# Nanobody variants against ribosomal protein bS20

The target is small ribosomal subunit protein bS20 from a Poribacteria bacterium: MLRLSARRPEEKFSKGVFVLHRQSAKKHARADKAKRNRNRHRKATLRTVMKQAEIALAEGNVETAQELCRTTTSLLDRAASKGVIKKGTANRQKSRLISKLHALTAEAA

The starting binder is a nanobody: QVQLQESGGGLVQAGGSLRLSCAASGSISSSNWMGWYRQAPGKQREFVAISFGKVTYDAGSVKGRFTISRDNAKNTVYLQMNSLEPEDTAVYYCNVNEDLWQYWGQGTQVTVSA

The site on the target is almost entirely helical. It runs from His41 to Lys82 and includes the loop residue Asn61, mixing hydrophobic side chains with polar and charged ones. Nanobody residues are numbered sequentially along the chain, not by an antibody numbering scheme.

All structures and binding changes here are computational predictions, not experimental observations. Each variant is built on the working design, the best one up to that point, and is compared with it.

## CDR1 and the base of CDR3

Swapped into the starting design, the CDR1 replacement p.Trp33Leu is predicted to impair binding to the target. Leucine keeps the position hydrophobic but gives up the broad indole ring and its hydrogen-bond donor. Neither binder has a reliable placement on the target, so the loss cannot be traced to a particular contact. Trp33 stays.

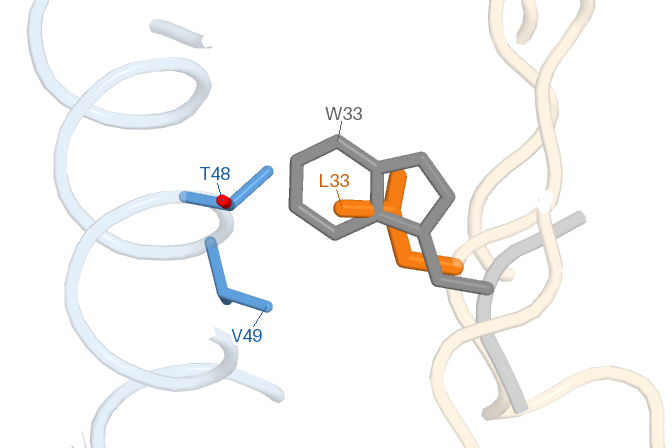
The p.Trp33Leu replacement near target Thr48 and Val49, with the old binder laid onto the new pose, the old side chain in gray, the new one in orange and target residues in blue. Only one of the repeated predictions is pictured each time, with dashes for its possible hydrogen bonds; the discussion ignores those that don't recur across predictions.

Within the binder, p.Asn97Ile in CDR3 greatly increases predicted affinity for the target. The complex, uncertain with asparagine, now takes a definite arrangement in which Ile97 rests against target Thr45 and Thr48. Threonines offer methyl groups as well as hydroxyls, and a branched hydrocarbon plausibly covers them at less cost than an amide that must shed water. This variant becomes the working design.

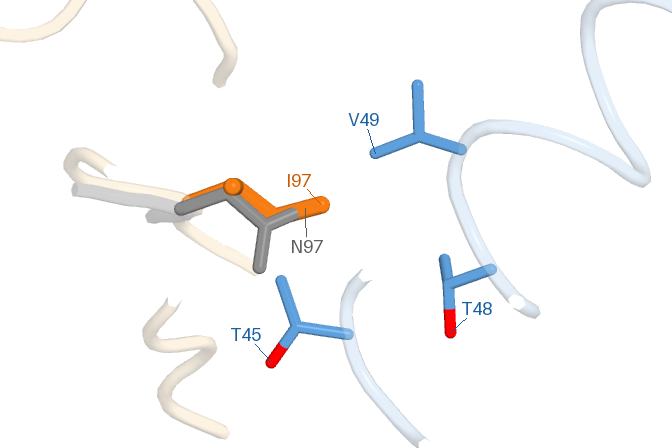
The p.Asn97Ile replacement with target Thr45, Thr48 and Val49.

## CDR3 at His41, CDR2 at Glu67

Following p.Trp101Asp in CDR3, the target is expected to be bound far less well than by the working design. Binder Trp101 lies against target Arg38, His41 and Arg42 and hydrogen-bonds to His41, whereas aspartate only grazes His41 and Thr45.

The whole pose also shifts. Binder Tyr37 loses its hydrogen bond to target Gln52, binder Phe52 leaves target Glu67, and binder Tyr57 trades target Ile55 for Glu67. In this background the large ring appears to help hold the nanobody in place, and it is retained.

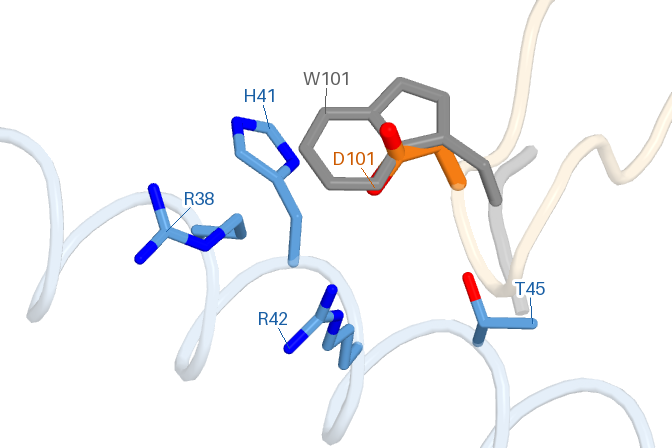
The p.Trp101Asp replacement with target Arg38, His41, Arg42 and Thr45.

With p.Phe52Val in CDR2, the binder's modelled hold on the target is neither tighter nor looser. Binder Phe52 spans target Glu67, Leu68 and Thr71, while the smaller valine reaches only Glu67. The hydrogen bond from binder Tyr37 to target Gln52 also goes, as does the contact of binder Tyr57 with target Ala56. These losses do not explain the level outcome, which suggests that the ring is dispensable here. With nothing gained, Phe52 stays.

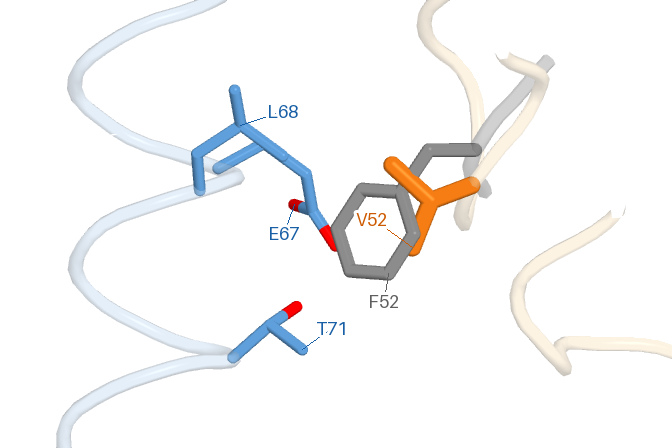
The p.Phe52Val replacement with target Glu67, Leu68 and Thr71.

Introduced together, p.Phe52Ala in CDR2 and p.Gln102His in CDR3 severely impair predicted binding. Alanine only brushes the patch of target Glu67, Leu68 and Thr71 that phenylalanine covers. Binder Gln102 has backbone hydrogen bonds to target His41 and Thr45 and a side-chain bond to Thr48. Histidine remains against both threonines, but of those bonds it keeps only the one to Thr45.

A new salt bridge from binder Asp99 to target Lys82 does not compensate. The cause could be too little bulk at binder position 52, the loss of glutamine's flexible amide, or both. Neither replacement is kept.

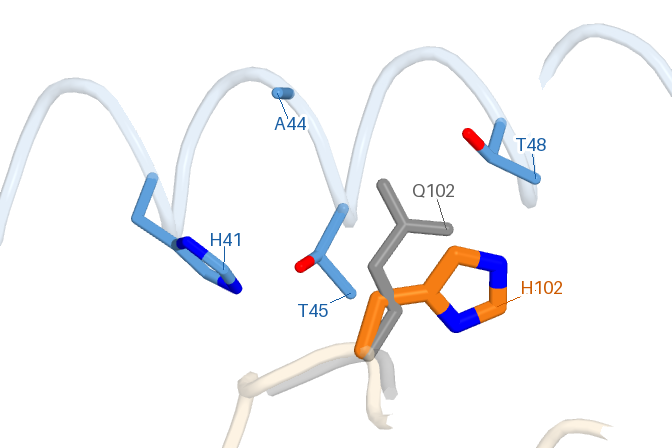
The p.Gln102His replacement with target His41, Ala44, Thr45 and Thr48.

## The binder's CDRs and the target's charged side chains

Within the binder, p.Asp58Tyr in CDR2 combined with p.Trp101Asp in CDR3 increases computed affinity. Asp101 gives up tryptophan's contact with target Arg38 and its hydrogen bond to His41, but it rests against His41 and forms a salt bridge with Arg42. A carboxylate is a natural partner for this basic stretch.

The same aspartate alone is strongly unfavorable, so the difference between the two variants lies with Tyr58. Yet neither residue at binder position 58 touches the target consistently, and the contacts do not reveal how tyrosine helps. An indirect effect on the loop or the pose is possible. Both replacements enter the working design.

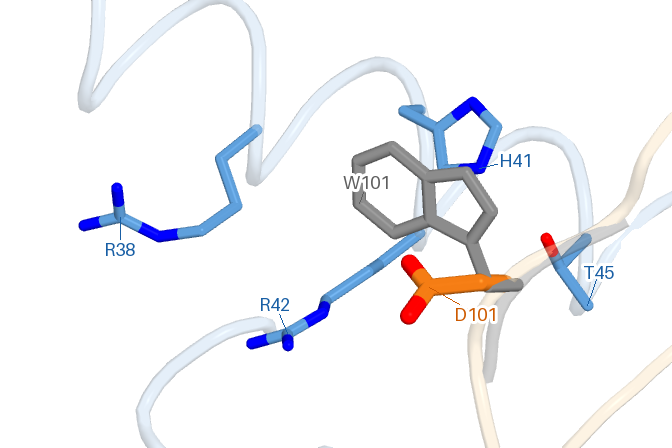
The p.Trp101Asp replacement, made here alongside p.Asp58Tyr, with target Arg38, His41, Arg42 and Thr45.

Following p.Asp101Leu, the target is predicted to be bound much more weakly than by the working design. Leucine lies against target His41 and Arg42 but cannot form aspartate's salt bridge. Binder Asp99 pairs with Arg42 instead, without rescuing the result. Tryptophan and aspartate can each make a polar interaction here, so a purely aliphatic side chain may be a poor match for these polar neighbors. Asp101 stays.

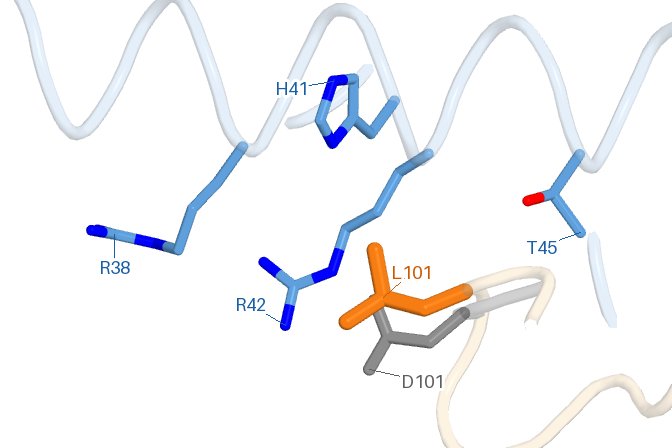
The p.Asp101Leu replacement with target Arg38, His41, Arg42 and Thr45.

With p.Asn32Asp in CDR1 and p.Gly53Arg in CDR2, the computed hold on the target is about the same. Binder position 32 has no lasting contact before or after. Arg53 reaches target Glu67 and Thr71, which glycine does not, but only skims them and forms no salt bridge. Placing an opposite charge nearby seems insufficient, although the two replacements could mask each other's effects. The pair is set aside.

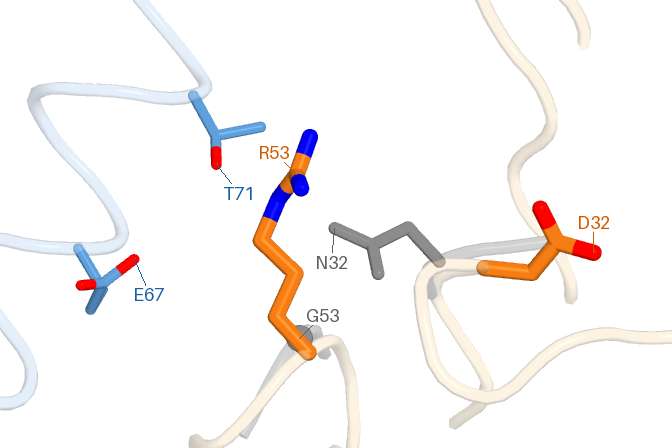
The p.Gly53Arg and p.Asn32Asp replacements, with target Glu67 and Thr71.

## The patch around target Ile55 and Thr64

Swapped into the working design, p.Tyr57Leu in CDR2 boosts predicted binding. Binder Tyr57 sits on target Ile55, Ala56 and Thr64 and hydrogen-bonds to Glu59. Leucine gives up that bond, keeps the packing and adds target Gln52.

Binder Trp33 adjusts too, exchanging simple packing on target Gln52 for a hydrogen bond and gaining contact with Thr71 and Leu75. The compact leucine may let this face of the nanobody seat more closely. The gain comes even though binder Asp101 loses its salt bridge to target Arg42 and binder Ile97 leaves target Thr45, so that bridge is apparently not essential. Leu57 is carried forward.

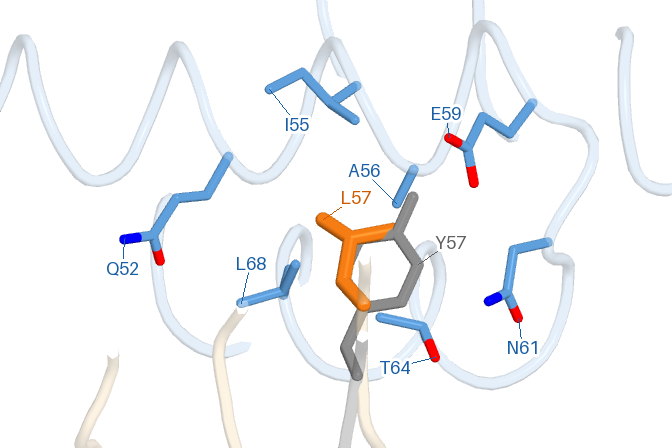
The p.Tyr57Leu replacement with target Gln52, Ile55, Ala56, Glu59, Asn61, Thr64 and Leu68.

Within the binder, p.Val55Met in CDR2 leaves modelled affinity essentially unchanged. Valine touches target Glu63, Thr64 and Glu67, and methionine keeps Glu63 and Thr64. Binder Asp101 also picks up a hydrogen bond to target His41. The polar surface beside binder position 55 probably offers a longer hydrophobic chain little extra to bury, and valine remains.

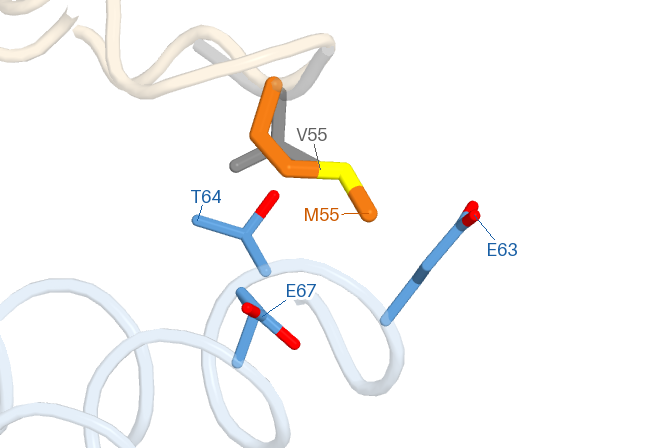
The p.Val55Met replacement with target Glu63, Thr64 and Glu67.

Following p.Leu57Phe in CDR2 together with p.Leu100Phe in CDR3, the target is expected to be bound far less well. Binder Phe57 keeps target Ile55, Ala56 and Thr64 but trades Gln52 for Glu59, resembling the earlier tyrosine. Binder Trp33 loses its hydrogen bond to target Gln52 and its contacts with Thr71 and Leu75.

Binder Phe100 has the same partners as Leu100: target Arg42, Leu46, Leu75, Arg78, Ala79 and Lys82, plus a backbone hydrogen bond to Thr45. The same partners need not mean an equally good fit, and either ring could be responsible. Both leucines stay.

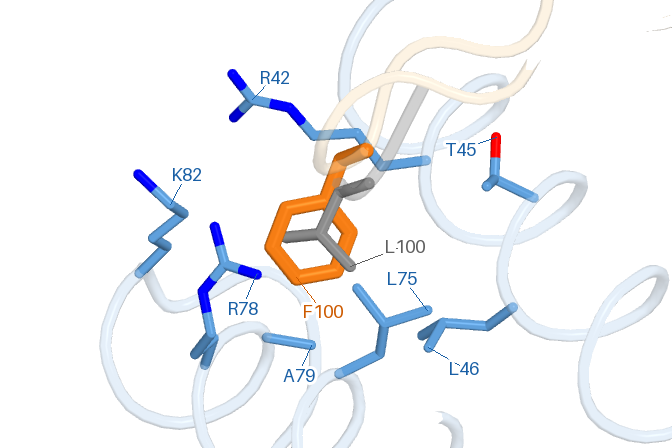
The p.Leu100Phe replacement with target Arg42, Thr45, Leu46, Leu75, Arg78, Ala79 and Lys82.

With p.Leu57Asn, the binder's predicted hold on the target is looser. Asparagine hydrogen-bonds to target Glu59 and still touches Thr64, but loses leucine's packing on Gln52, Ile55 and Ala56. Binder Trp33 again gives up its bond to target Gln52 and its reach to Thr71 and Leu75. Tyrosine and asparagine both bond to Glu59 and both trail leucine, which suggests that a snug nonpolar fit matters more than that bond. Leu57 is retained.

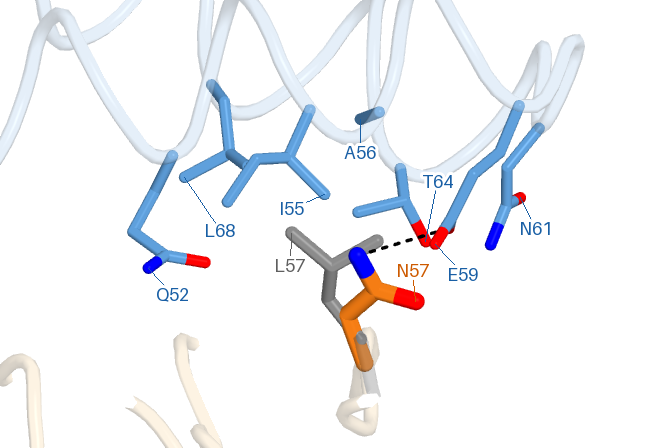
The p.Leu57Asn replacement with target Gln52, Ile55, Ala56, Glu59, Asn61, Thr64 and Leu68.

## CDR3 between target Arg42 and Lys82

Swapped into the working design, p.Leu100Pro is predicted to impair binding severely. Binder Leu100 sits among target Leu46, Leu75 and Ala79 and the long side chains of Arg42, Arg78 and Lys82, with its backbone bonded to Thr45. With proline, the binder can no longer be placed reliably. Proline is short, restricts the backbone and lacks an amide hydrogen, so it could disturb both the packing and the loop's shape. It is not adopted.

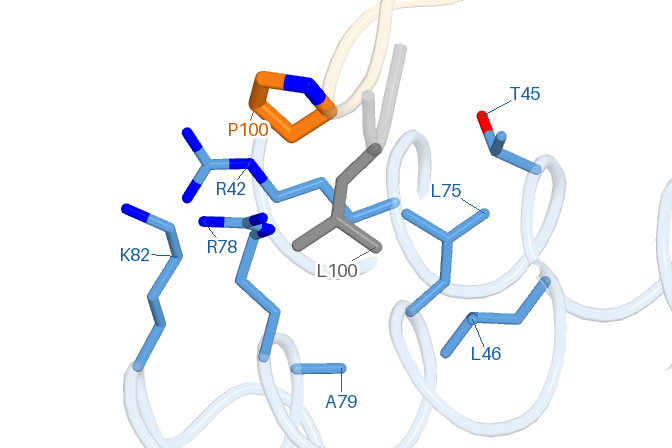
The p.Leu100Pro variant laid onto the earlier design's pose, with target Arg42, Thr45, Leu46, Leu75, Arg78, Ala79 and Lys82.

Within the binder, p.Asp99Glu makes no appreciable difference to computed affinity. Both acids form a salt bridge with target Arg78, whose flexible side chain can presumably accommodate the extra methylene. The working design keeps Asp99.

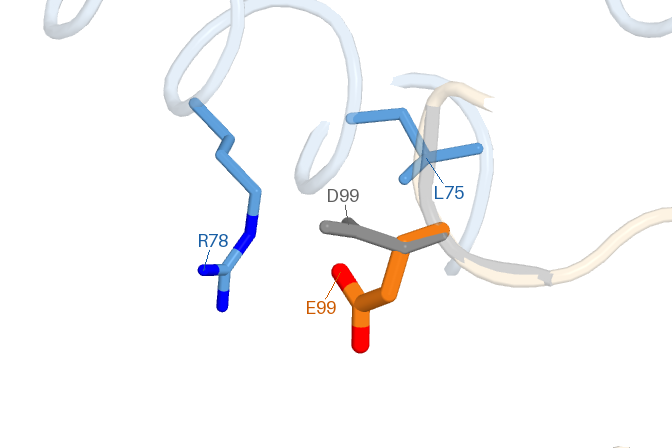
The p.Asp99Glu replacement with target Leu75 and Arg78.

Following p.Leu100Ile, the target is predicted to be bound less well than by the working design. Isoleucine keeps the backbone bond to target Thr45 and the contacts with Arg42 and Leu75, but loses Leu46, Arg78, Ala79 and Lys82. Branching next to the backbone probably keeps it from filling the pocket as its isomer does. New salt bridges, from binder Asp99 to target Lys82 and from binder Asp101 to target Arg42, do not make up the deficit. Leu100 stays.

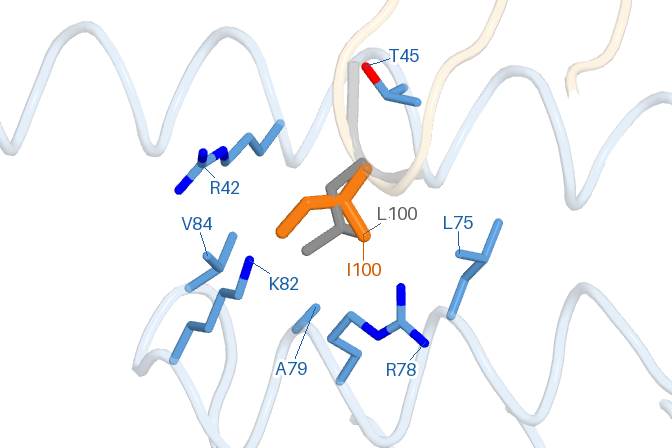
The p.Leu100Ile replacement with target Arg42, Thr45, Leu75, Arg78, Ala79, Lys82 and Val84.

With p.Leu100Met, the modelled hold on the target is neither tighter nor looser. Methionine loses target Leu46 and Leu75 but keeps Arg42, Arg78, Ala79, Lys82 and the backbone bond to Thr45, while binder Asp101 regains its bridge to Arg42. Like leucine, methionine is unbranched at the beta carbon, which may let it reach the residues around target Ala79 that isoleucine misses. The working design is unchanged.

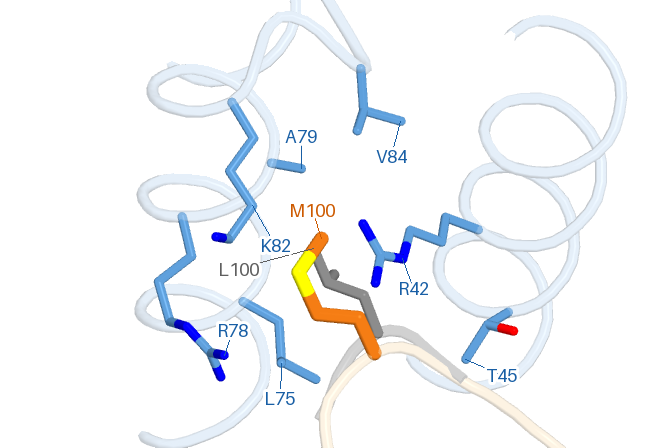
The p.Leu100Met replacement with target Arg42, Thr45, Leu75, Arg78, Ala79, Lys82 and Val84.

## CDR2 over target Gln52 and Leu68

Introduced together in CDR2, p.Ile50Leu and p.Phe52Pro impair predicted binding. Binder Leu50 touches target Gln52 and Leu68, just as isoleucine does. Binder Pro52 keeps only Leu68 from phenylalanine's patch, losing Glu67 and Thr71. Binder Trp33 also loses its hydrogen bond to target Gln52 and its contact with Leu75, and binder Phe47 leaves Gln52.

Since valine at binder position 52 sheds contacts at no evident cost, lost bulk alone is an incomplete explanation. Proline's rigidity or the altered branching at position 50 may unsettle neighboring residues, but the two cannot be separated. Neither is kept.

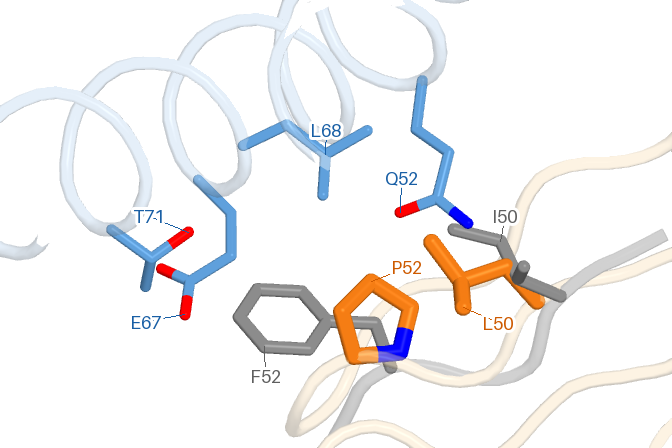
The p.Phe52Pro and p.Ile50Leu replacements with target Gln52, Glu67, Leu68 and Thr71.

## The assembled interface

The best design overall carries p.Tyr57Leu, p.Asp58Tyr, p.Asn97Ile and p.Trp101Asp. It is predicted to bind far better than the starting nanobody, with a confidently modelled interface.

Its sequence is: QVQLQESGGGLVQAGGSLRLSCAASGSISSSNWMGWYRQAPGKQREFVAISFGKVTLYAGSVKGRFTISRDNAKNTVYLQMNSLEPEDTAVYYCNVIEDLDQYWGQGTQVTVSA

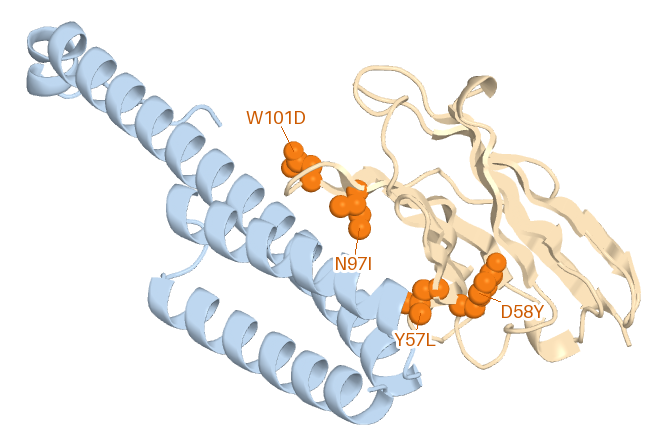
The whole final complex, with the target in pale blue, the binder in pale orange and the side chains that differ from the start as orange spheres.

## What the target asks of a binder

In CDR3, the predictions favor a hydrophobic isoleucine at binder position 97, which ends up against target Val49. Position 100 suits leucine or methionine, reaching toward target Ala79 with a backbone bond to Thr45. Polar residues flank it: either acid at 99 pairs with target Arg78, and Gln102 bonds to target His41, Thr45 and Thr48. Asp101, beside target His41, is favored only in company with binder Tyr58.

Across the rest of the interface, they favor a compact aliphatic residue at binder position 57, over target Ile55 and Ala56. The best model also has binder Trp33 spanning target Val49, Leu68, Thr71 and Leu75, while target Gln52 hydrogen-bonds to binder Trp33 and Tyr37 and lies against Phe47 and Ile50. Binder position 52 accepts phenylalanine or valine, and 55 accepts valine or methionine.

The predictions argue against proline or isoleucine at binder position 100, leucine at 33 or 101, and asparagine at 57 or 97. Phenylalanines at 57 and 100, Ala52 with His102, and Leu50 with Pro52 are disfavored as pairs, with individual responsibility unresolved. On this target, a well-fitted hydrophobic side chain generally appears to be worth more than an added salt bridge or hydrogen bond.